# Minibinder design against a Campylobacter DUF2972 domain-containing protein

Target sequence (possibly a single domain of the protein): MCLIIWGGVIRLKDDLNAILNAILYGDTAKLTKASQLSYVEDLLSKGSFKFKTDLAPFLAKDGKSRQVIYIDMQELMPDKAFKTMQKLSSILNFNPPKEEDREKIERKVANDYFFLPRFTFFIDDKDFSWLKEEIKIIISKVILPNHKESKSLFLDENDLCYKELSINLEEKHYELIKEDKEIKERLKSYFKEFVKVLDEKVRFRKDNALNENDMLEFFKNNANLALQFKALLDSELTHIKQTRPDIIASWKYYQEFEKICEGLKN

Starting minibinder, 75 residues: DRDRDRDRDRDRPRVFGGLVVIQLVPVPEEDGVTYYPFLKGDAFDERSDRFVDLLADFILESFPNYKIYVYDYSF

Structure prediction before any mutation:
């Protein structure tokens, strides 16, 4: 997630389904399990997996102690996260978390919106002929600097995404919209529909995400790609296998993938 | 930019496991290259997104002049 570069610019006249598909899924090739598998097949065919390349500057640079620290995603579970942060503070010598930090570290982020980019809306005199300037409205996960949280103008706490997203306006534009009933009601109707369509896209992505068993079955049915991917992973995982073999051993589906590849050689 | 190829990788399904990888680099002053404190892939898991944001806050409290590269990888 980067709040700076990947976002969509939206006009009120845009087809919300089409623009959100473009912003969230690119060319729509990734909307179904079948299209995701085709995308994976294409990536593996053309294949660089940039893990080892990303690491190389930090492993080989001048021979000095440059740390690459591996944290298995399983160590981020709520019951392990605080202890993991304590371990990192010792390794990296930053001030350890205090007990008052425990709740925020262990709190599960129970929402499906965490991957969302920034959405930027522009309205001007093409939308409302009496507007004397362009108004920029930004939907993001955090309140932006020099902006006012404005979601209560358009949404209420029962609306989808209310807790997960902020609607940002510059103060002068907040006041302008607050006092203009026609703009406010039009935008209220619009943003209520926006969050509804957005939630539908987010749920569709979640319902159609490939899981580990989907990928294992794919590799069983695509022997050449499986063996290519194994060779790629053997190369990519060299450093972590030498330094943290315990992490690799704990990856249940990787172990099953290795067994599948062993069976394919026969 | 090679570091931006992560946007393509964030759509890759997570099959075997995931890693958060931390790389600490002392930041040269005014080097003409902008390093982001965190470069995260597309989230495979909201836990990593939240944890990495908190980790950044703790690290930068002690080391405000460091640029920190944190990646998550799915295999």
């Amino acid at each position: 997630m980067c709040l700076i570069i990947w976002g969509g610019v939206i006009r009120l006249k845009d087809d919300l389904n089409a623009i959100l598909n473009a912003i969230l899924y690119g060319d729509t090739a990734k909307l179904t399990k079948a299209s995701q598998l085709s995308y994976v097949e294409d990536l593996l065919s053309k294949g660089s997996f940039k893990f080892k390349t990303d690491l190389a500057p930090f492993l080989a640079k001048d021979g000095k102690s440059r740390q690459v620290i591996y944290i298995d995603m399983q160590e981020l579970m709520p019951d392990k996260a605080f202890k993991t942060m304590q371990k990192l503070s010792s390794i990296l010598n930053f001030n350890p978390p205090k007990e008052e930090d425990r709740e925020k570290i262990e709190r599960k982020v129970a929402n499906d919106y965490f991957f969302l980019p920034r959405f930027t809306f522009f309205i001007d005199d093409k939308d409302f002929s009496w507007l004397k300037e362009e108004i920029k409205i930004i939907i993001s996960k955090v309140i932006l600097p020099n902006h006012k949280e404005s979601k209560s103008l358009f949404l209420d706490e029962n609306d989808l995404c209310y807790k997960e997203l902020s609607i940002n306006l510059e103060e002068k534009h907040y006041e302008l919209i607050k006092e203009d009933k026609e703009i406010k009601e039009r935008l209220k109707s619009y943003f209520k529909e926006f969050v509804k369509v957005l939630d539908e896209k987010v749920r569709f992505r979640k319902d159609n995400a490939l899981n580990e068993n989907d990928m294992l079955e794919f590799f069983k049915n695509n022997a050449n790609l499986a063996l290519q991917f194994k060779a790629l992973l053997d190369s990519e995982l060299t450093h972590i296998k030498q330094t943290r073999p315990d992490i690799i051993a704990s990856w249940k589906y990787y172990q099953e993938f290795e067994k599948i590849c062993e069976g394919l050689k026969n | 930019d090679r570091d931006r190829d992560r946007d393509r990788d964030r759509d890759r399904p997570r099959v075997f496991g995931g890693l958060v990888v931390i790389q600490l680099v002392p930041v040269p002053e005014e080097d003409g290259v902008t390093y982001y404190p965190f470069l995260k892939g597309d989230a495979f898991d909201e836990r990593s997104d939240r944890f990495v944001d908190l980790l950044a806050d703790f690290i930068l409290e002690s080391f405000p002049n460091y640029k920190i590269y944190v990646y998550d990888y799915s295999f």

The site was largely hydrophobic. In the starting complex, the binder's first strand paired with the target strand carrying Ile69 and Ile71, and its second helix lay against target Met85, Leu88, Phe94 and Ile105. The binder loop before the first strand reached toward target Phe219, Trp251 and Tyr253.

All complexes described here were modeled, so the structures and binding outcomes are predictions, not measurements.

## 1. Ile22→Ala

Ile22→Ala ranked lower than the starting design and was dropped. In the binder's first strand, Ile22 had made a backbone hydrogen bond with target Ile69 while its side chain rested on target Ile71 and Leu88. Alanine kept the bond but lost the packing, and the binder shifted. Backbone pairing here probably benefited from a side chain large enough to cover the neighboring hydrophobic surface.

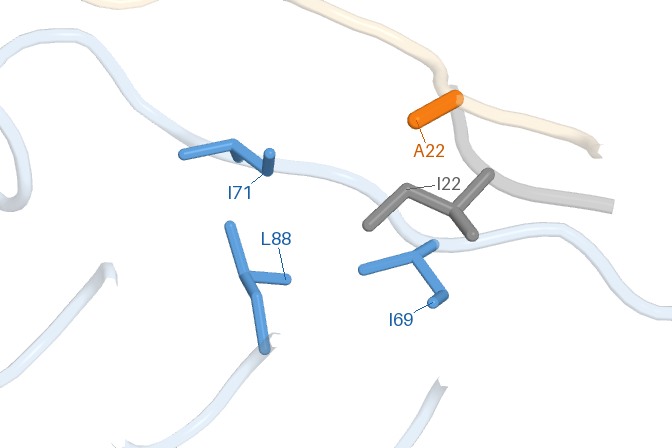
Ile22→Ala with target Ile69, Ile71 and Leu88, showing the old side chain in gray, the new one in orange and target residues in blue. Here and below, any dashes link polar atoms that lie close in one sampled model; a bond that most other predictions lack is treated as absent in the text.

## 2. Phe58→Val

Phe58→Val was predicted to be deleterious and was not kept. From the binder's second helix, Phe58 had contacted target Met85, Phe94, Pro97, Asp101 and Ile105. The valine variant could not be placed reliably on the target. Valine is smaller and less suited to helices, and it probably could not fill the space the ring had occupied.

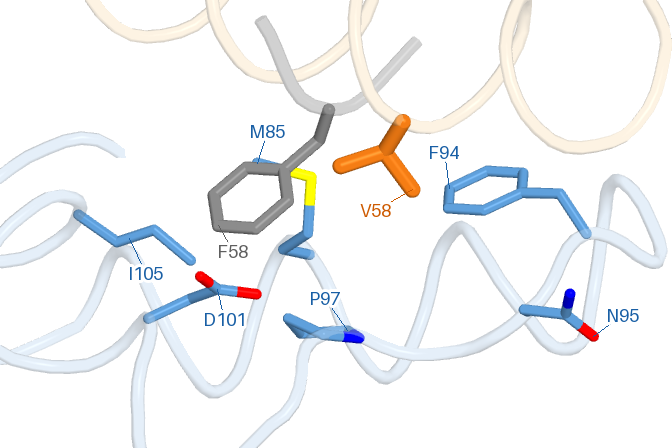
Phe58→Val among target Met85, Phe94, Asn95, Pro97, Asp101 and Ile105.

## 3. Arg8→Asn

The predicted effect of Arg8→Asn was neutral, so the starting design stayed. Neither residue, in the binder's first helix, made lasting contact with the target, which may explain why the charge mattered little. The binder moved and brought its Asp42 against target Lys52, without evident benefit.

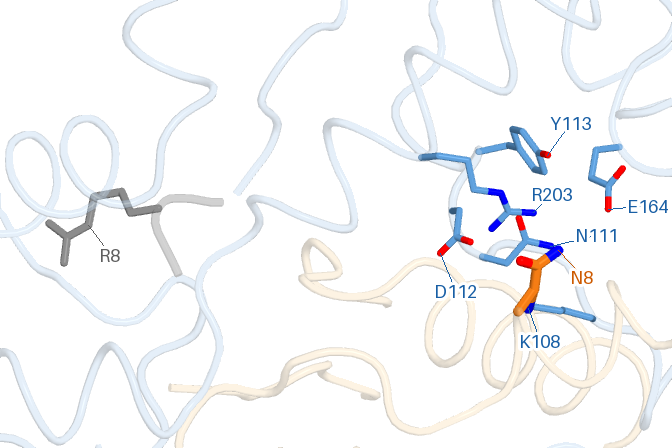
Arg8→Asn, with the old binder overlaid on the new pose, near target Lys108, Asn111, Asp112, Tyr113, Glu164 and Arg203.

## 4. Asp11→Trp

Asp11→Trp ranked about level with the starting design and was not adopted. The aspartate, in a binder loop, had formed a salt bridge with target Arg205. In a shifted pose, tryptophan lay against target Phe115 and Arg205 and hydrogen-bonded to the latter through its backbone. The new contacts may have roughly offset the lost charge pair.

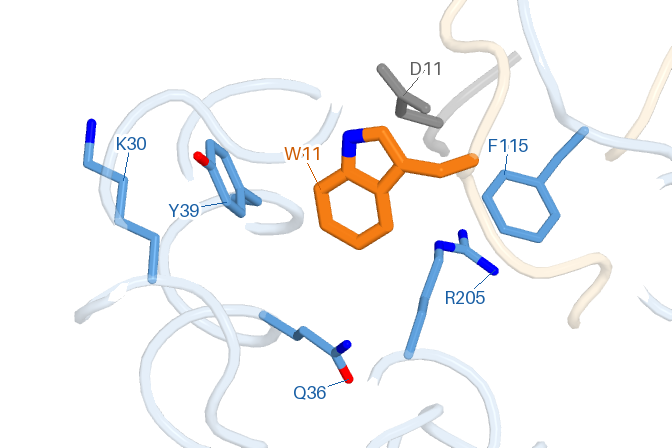
Asp11→Trp with target Lys30, Gln36, Tyr39, Phe115 and Arg205.

## 5. Phe38→Lys

Phe38→Lys gave a predicted gain and became the best design so far. Neither side chain, on the binder's second strand, steadily touched the target, so direct contacts did not explain the result.

The binder did resettle. Its Lys40 gained a salt bridge with target Asp54, its Gln23 met target Leu55 and its Val15 met target Phe229, while some packing by binder Ile22, Leu24 and Phe51 disappeared. The benefit may have come from this rearrangement, or from putting a charged residue where a hydrophobic ring had no target partner.

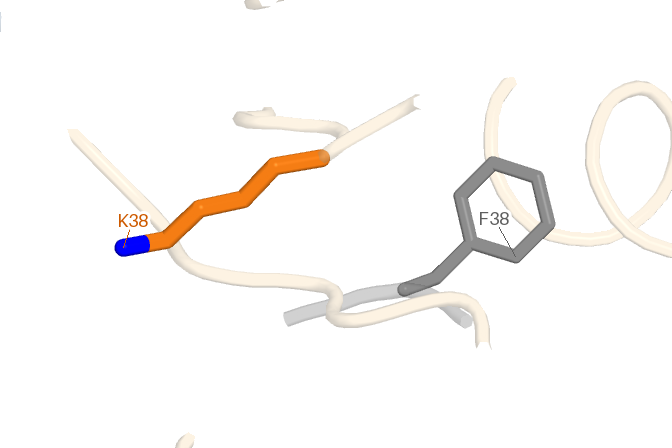
Phe38→Lys, with the old binder overlaid on the new pose and no target residue near enough to draw.

## 6. Asp45→Tyr + Glu46→Ile + Phe58→Leu

Asp45→Tyr + Glu46→Ile + Phe58→Leu ranked far lower than the best design so far and was discarded. Binder Asp45, just before the second helix, had touched target Met73. Within that helix, Glu46 had met target Val109 and Phe114, and Phe58 had filled the patch around target Phe94. No reliable placement emerged for the variant. Losing the ring was a plausible contributor, given variant 2, but the three effects could not be separated.

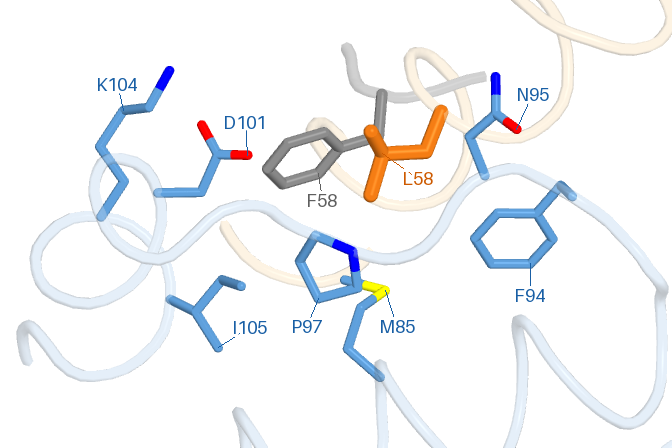
Phe58→Leu with target Met85, Phe94, Asn95, Pro97, Asp101, Lys104 and Ile105.

## 7. Val21→Leu + Leu24→Glu + Phe63→Asn

With Val21→Leu + Leu24→Glu + Phe63→Asn, the design was less likely to bind, by the model, and was set aside. In the binder's first strand, position 21 left target Tyr70 to pair with target Ile69 and contact Ile71 and Leu88. Binder Ile22 had originally held that role, so the strand had apparently slipped.

Binder Glu24 formed salt bridges with target Lys64 and Arg66 in place of leucine's backbone pairing and packing with target Gln67. After the second helix, binder Asn63 hydrogen-bonded to the backbone of target Asn93 but lacked the ring's contact with target Phe94. The polar contacts seemingly did not repay these losses, though no single mutation could be blamed.

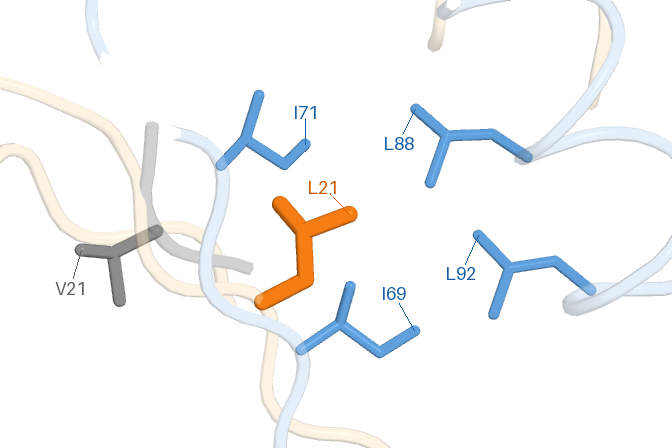
Val21→Leu, with the old binder overlaid on the new pose, beside target Ile69, Ile71, Leu88 and Leu92.

## 8. Leu19→Met + Pro26→Val + Arg50→Glu

Leu19→Met + Pro26→Val + Arg50→Glu was predicted to be beneficial, and all three joined Lys38 in the best design so far. In the binder loop, Leu19 had contacted target Tyr70, Ile240, Ile247 and Trp251. The more flexible methionine settled among the rings of target Phe49, Trp251 and Tyr254.

Binder Pro26, in the first strand, had no stable partner, whereas valine touched target Gln67 and paired with its backbone. Unlike proline, valine has a backbone NH and favors strands. The pairing moved by two residues, with binder Val20 replacing Gly18 opposite target Met73.

In the second helix, binder Arg50 had hydrogen-bonded to the backbone of target Lys104 but sat against the like-charged target Arg107. Glutamate formed a salt bridge with that arginine and touched target Val109. Each mutation was a chemically plausible contributor, but none was tested alone.

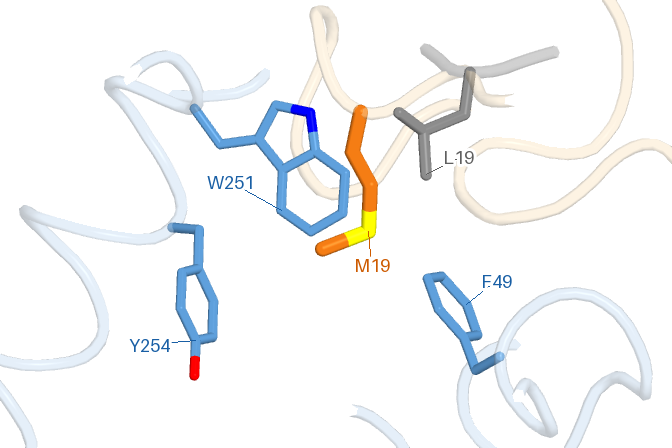
Leu19→Met, with the old binder overlaid on the new pose, among target Phe49, Trp251 and Tyr254.

## 9. Val20→Lys

Val20→Lys was predicted to be neutral and was not carried forward. Both residues, in the binder's first strand, paired with the backbone of target Met73 and lay against that residue. Lysine's long aliphatic stem probably stood in for valine.

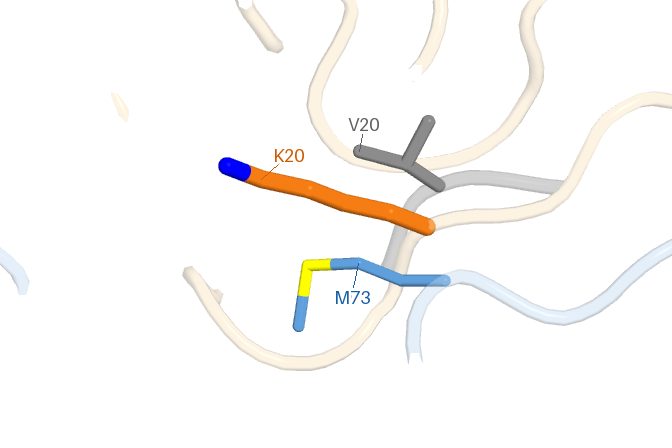
Val20→Lys beside target Met73.

## 10. Val20→Lys + Val33→Thr + Lys40→Phe

A large predicted loss followed Val20→Lys + Val33→Thr + Lys40→Phe, and the variant was dropped. Binder Lys20 still touched target Met73 but lost the backbone bond, while position 33, in the second strand, had no lasting contact before or after.

On that strand, binder Lys40 had formed a salt bridge with target Asp54, leaned on target Phe51 and hydrogen-bonded to the backbone of target Gly47. Phenylalanine found no steady partner. As the binder moved, its Met19 left target Phe49 and its Gln23 lost a hydrogen bond to target Phe51, suggesting disruption well beyond the mutated sites.

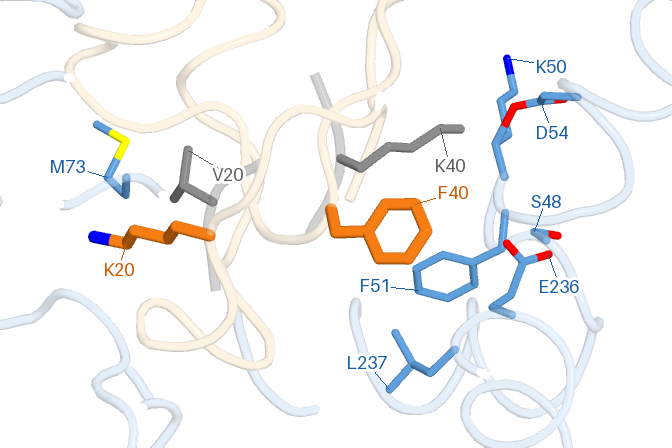
Lys40→Phe and Val20→Lys with target Ser48, Lys50, Phe51, Asp54, Met73, Glu236 and Leu237.

## 11. Phe58→Val

Phe58→Val, now made on variant 8, again had a negative predicted effect and was rejected. This time the contacts could be compared: valine retained target Met85, Phe94 and Pro97 but no longer reached target Asp101 or Ile105. That supported the inference that this patch favored a side chain large enough to span it.

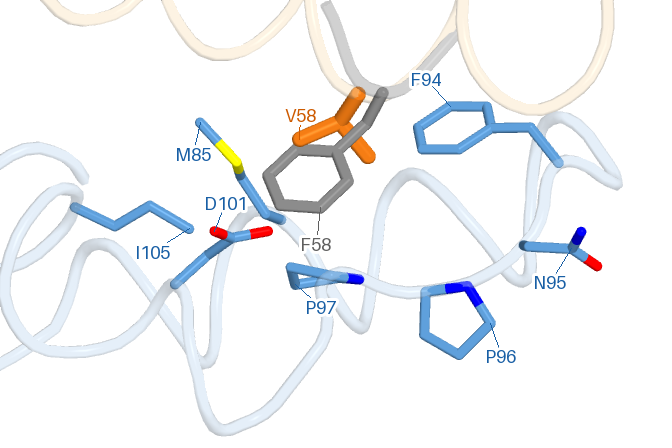
Phe58→Val with target Met85, Phe94, Asn95, Pro96, Pro97, Asp101 and Ile105.

## 12. Gln23→Ser

Gln23→Ser ranked far lower than the best design so far, so glutamine stayed. From the binder's first strand, Gln23 had hydrogen-bonded to target Tyr70 and the backbone of target Phe51, while resting on target Leu55 and Tyr70. Serine touched only target Phe58, and in the altered pose binder Arg10, Gly17 and Met19 also lost contacts. Serine was probably too short to bridge the target's strand and helix, a link that may have held the binder in position.

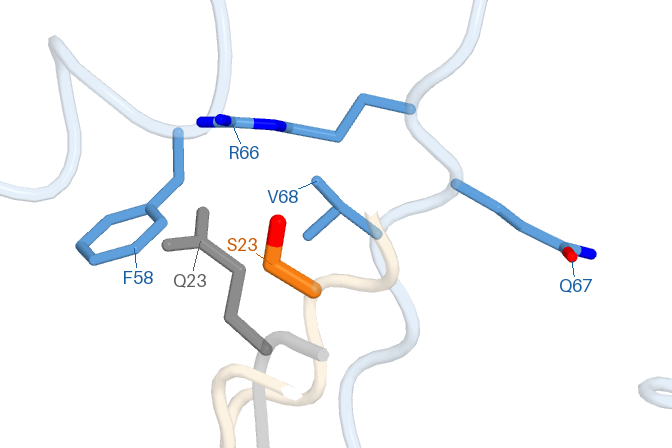
Gln23→Ser, with the old binder overlaid on the new pose, near target Phe58, Arg66, Gln67 and Val68.

## 13. Val20→Lys + Lys40→Phe + Ser48→Val

Val20→Lys + Lys40→Phe + Ser48→Val was predicted to be strongly deleterious and was discarded. Binder Lys20 preserved the contacts with target Met73, but binder Phe40 had no stable partner. In the second helix, binder Ser48 had only grazed target Leu76, and valine met target Met73 instead. As in variant 10, the binder shifted, its Met19 left target Phe49 and its Gln23 lost the bond to target Phe51, which may account for the similar result.

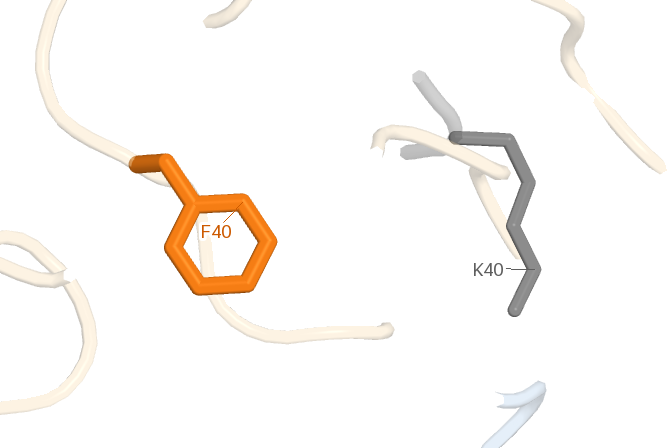
Lys40→Phe, with the old binder overlaid on the new pose and no target residue within drawing range.

## 14. Lys40→Phe

On its own, Lys40→Phe left the ranking essentially unchanged and was not adopted. The binder gave up lysine's contacts with target Gly47, Phe51 and Asp54, but moved so that the ring lay against target Glu236, Leu237 and Trp251. This packing may have compensated. Since Val20→Lys was also neutral alone, the losses in variants 10 and 13 presumably arose from combining the two or from the third mutation in each.

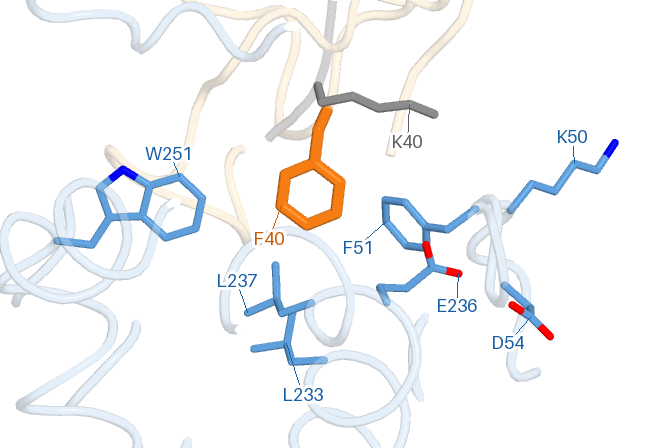
Lys40→Phe with target Lys50, Phe51, Asp54, Leu233, Glu236, Leu237 and Trp251.

## 15. Asp1→Tyr + Val25→Leu + Lys40→Tyr

The predicted effect of Asp1→Tyr + Val25→Leu + Lys40→Tyr was strongly negative, and none was kept. The binder's first residue had no steady contact in either form, and position 25, in its first strand, stayed on target Phe58. Binder Tyr40 touched target Phe51 but lacked lysine's bonds to target Gly47 and Asp54. The pose changed, costing binder Gly17 and Val20 their backbone hydrogen bonds and separating binder Met19 from target Phe49. These scattered losses could not be assigned to one mutation.

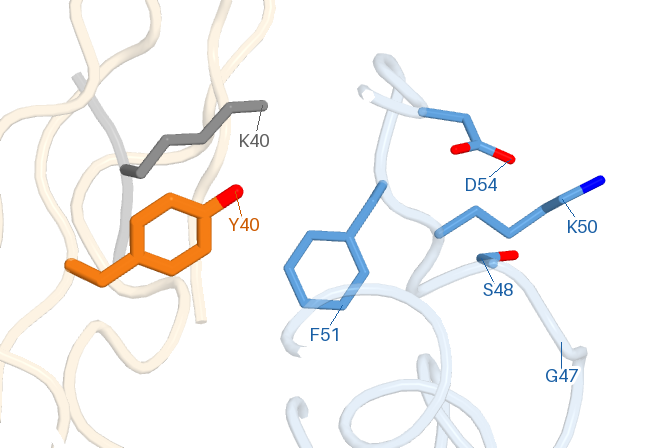
Lys40→Tyr with target Gly47, Ser48, Lys50, Phe51 and Asp54.

## The resulting design

Variant 8 was the best overall, carrying Leu19→Met + Pro26→Val + Phe38→Lys + Arg50→Glu. It ranked far higher than the starting design, and its interface was predicted with confidence.

Final sequence: DRDRDRDRDRDRPRVFGGMVVIQLVVVPEEDGVTYYPKLKGDAFDERSDEFVDLLADFILESFPNYKIYVYDYSF

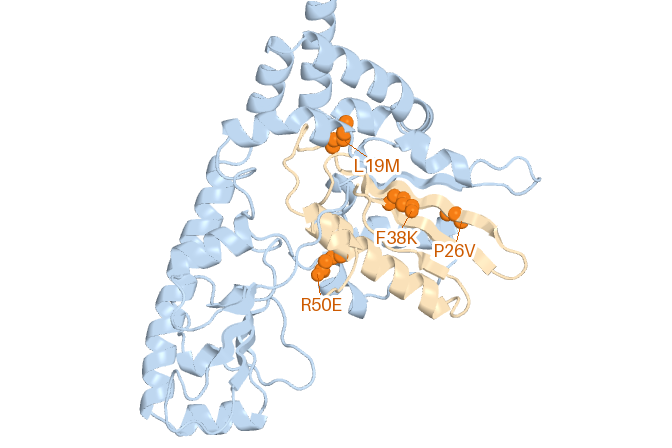
The whole final complex, with the target in pale blue, the binder in pale orange and side chains that differ from the start as orange spheres.

## What the target wants from a binder

The predictions favored a binder strand paired through positions 20, 22, 24 and 26 with target Met73, Ile71, Ile69 and Gln67, respectively. They preferred a sizable hydrophobic residue at binder position 22 and glutamine's reach and hydrogen bonding at 23. On the binder's second helix, Phe51, Leu54, Leu55 and Phe58 covered the surface around target Met85, Phe94 and Ile105, with a large ring preferred at 58.

Three binder residues were favored as a set: flexible Met19 among the target's aromatics, strand-forming Val26, and acidic Glu50 facing target Arg107. Lysine was preferred to phenylalanine at binder position 38, apparently for indirect reasons. Binder Lys40 suited target Asp54, although phenylalanine alone was tolerated there.

The predictions argued against shortening binder Ile22, Gln23 or Phe58, and against every tested combination of an aromatic residue at position 40 with other mutations.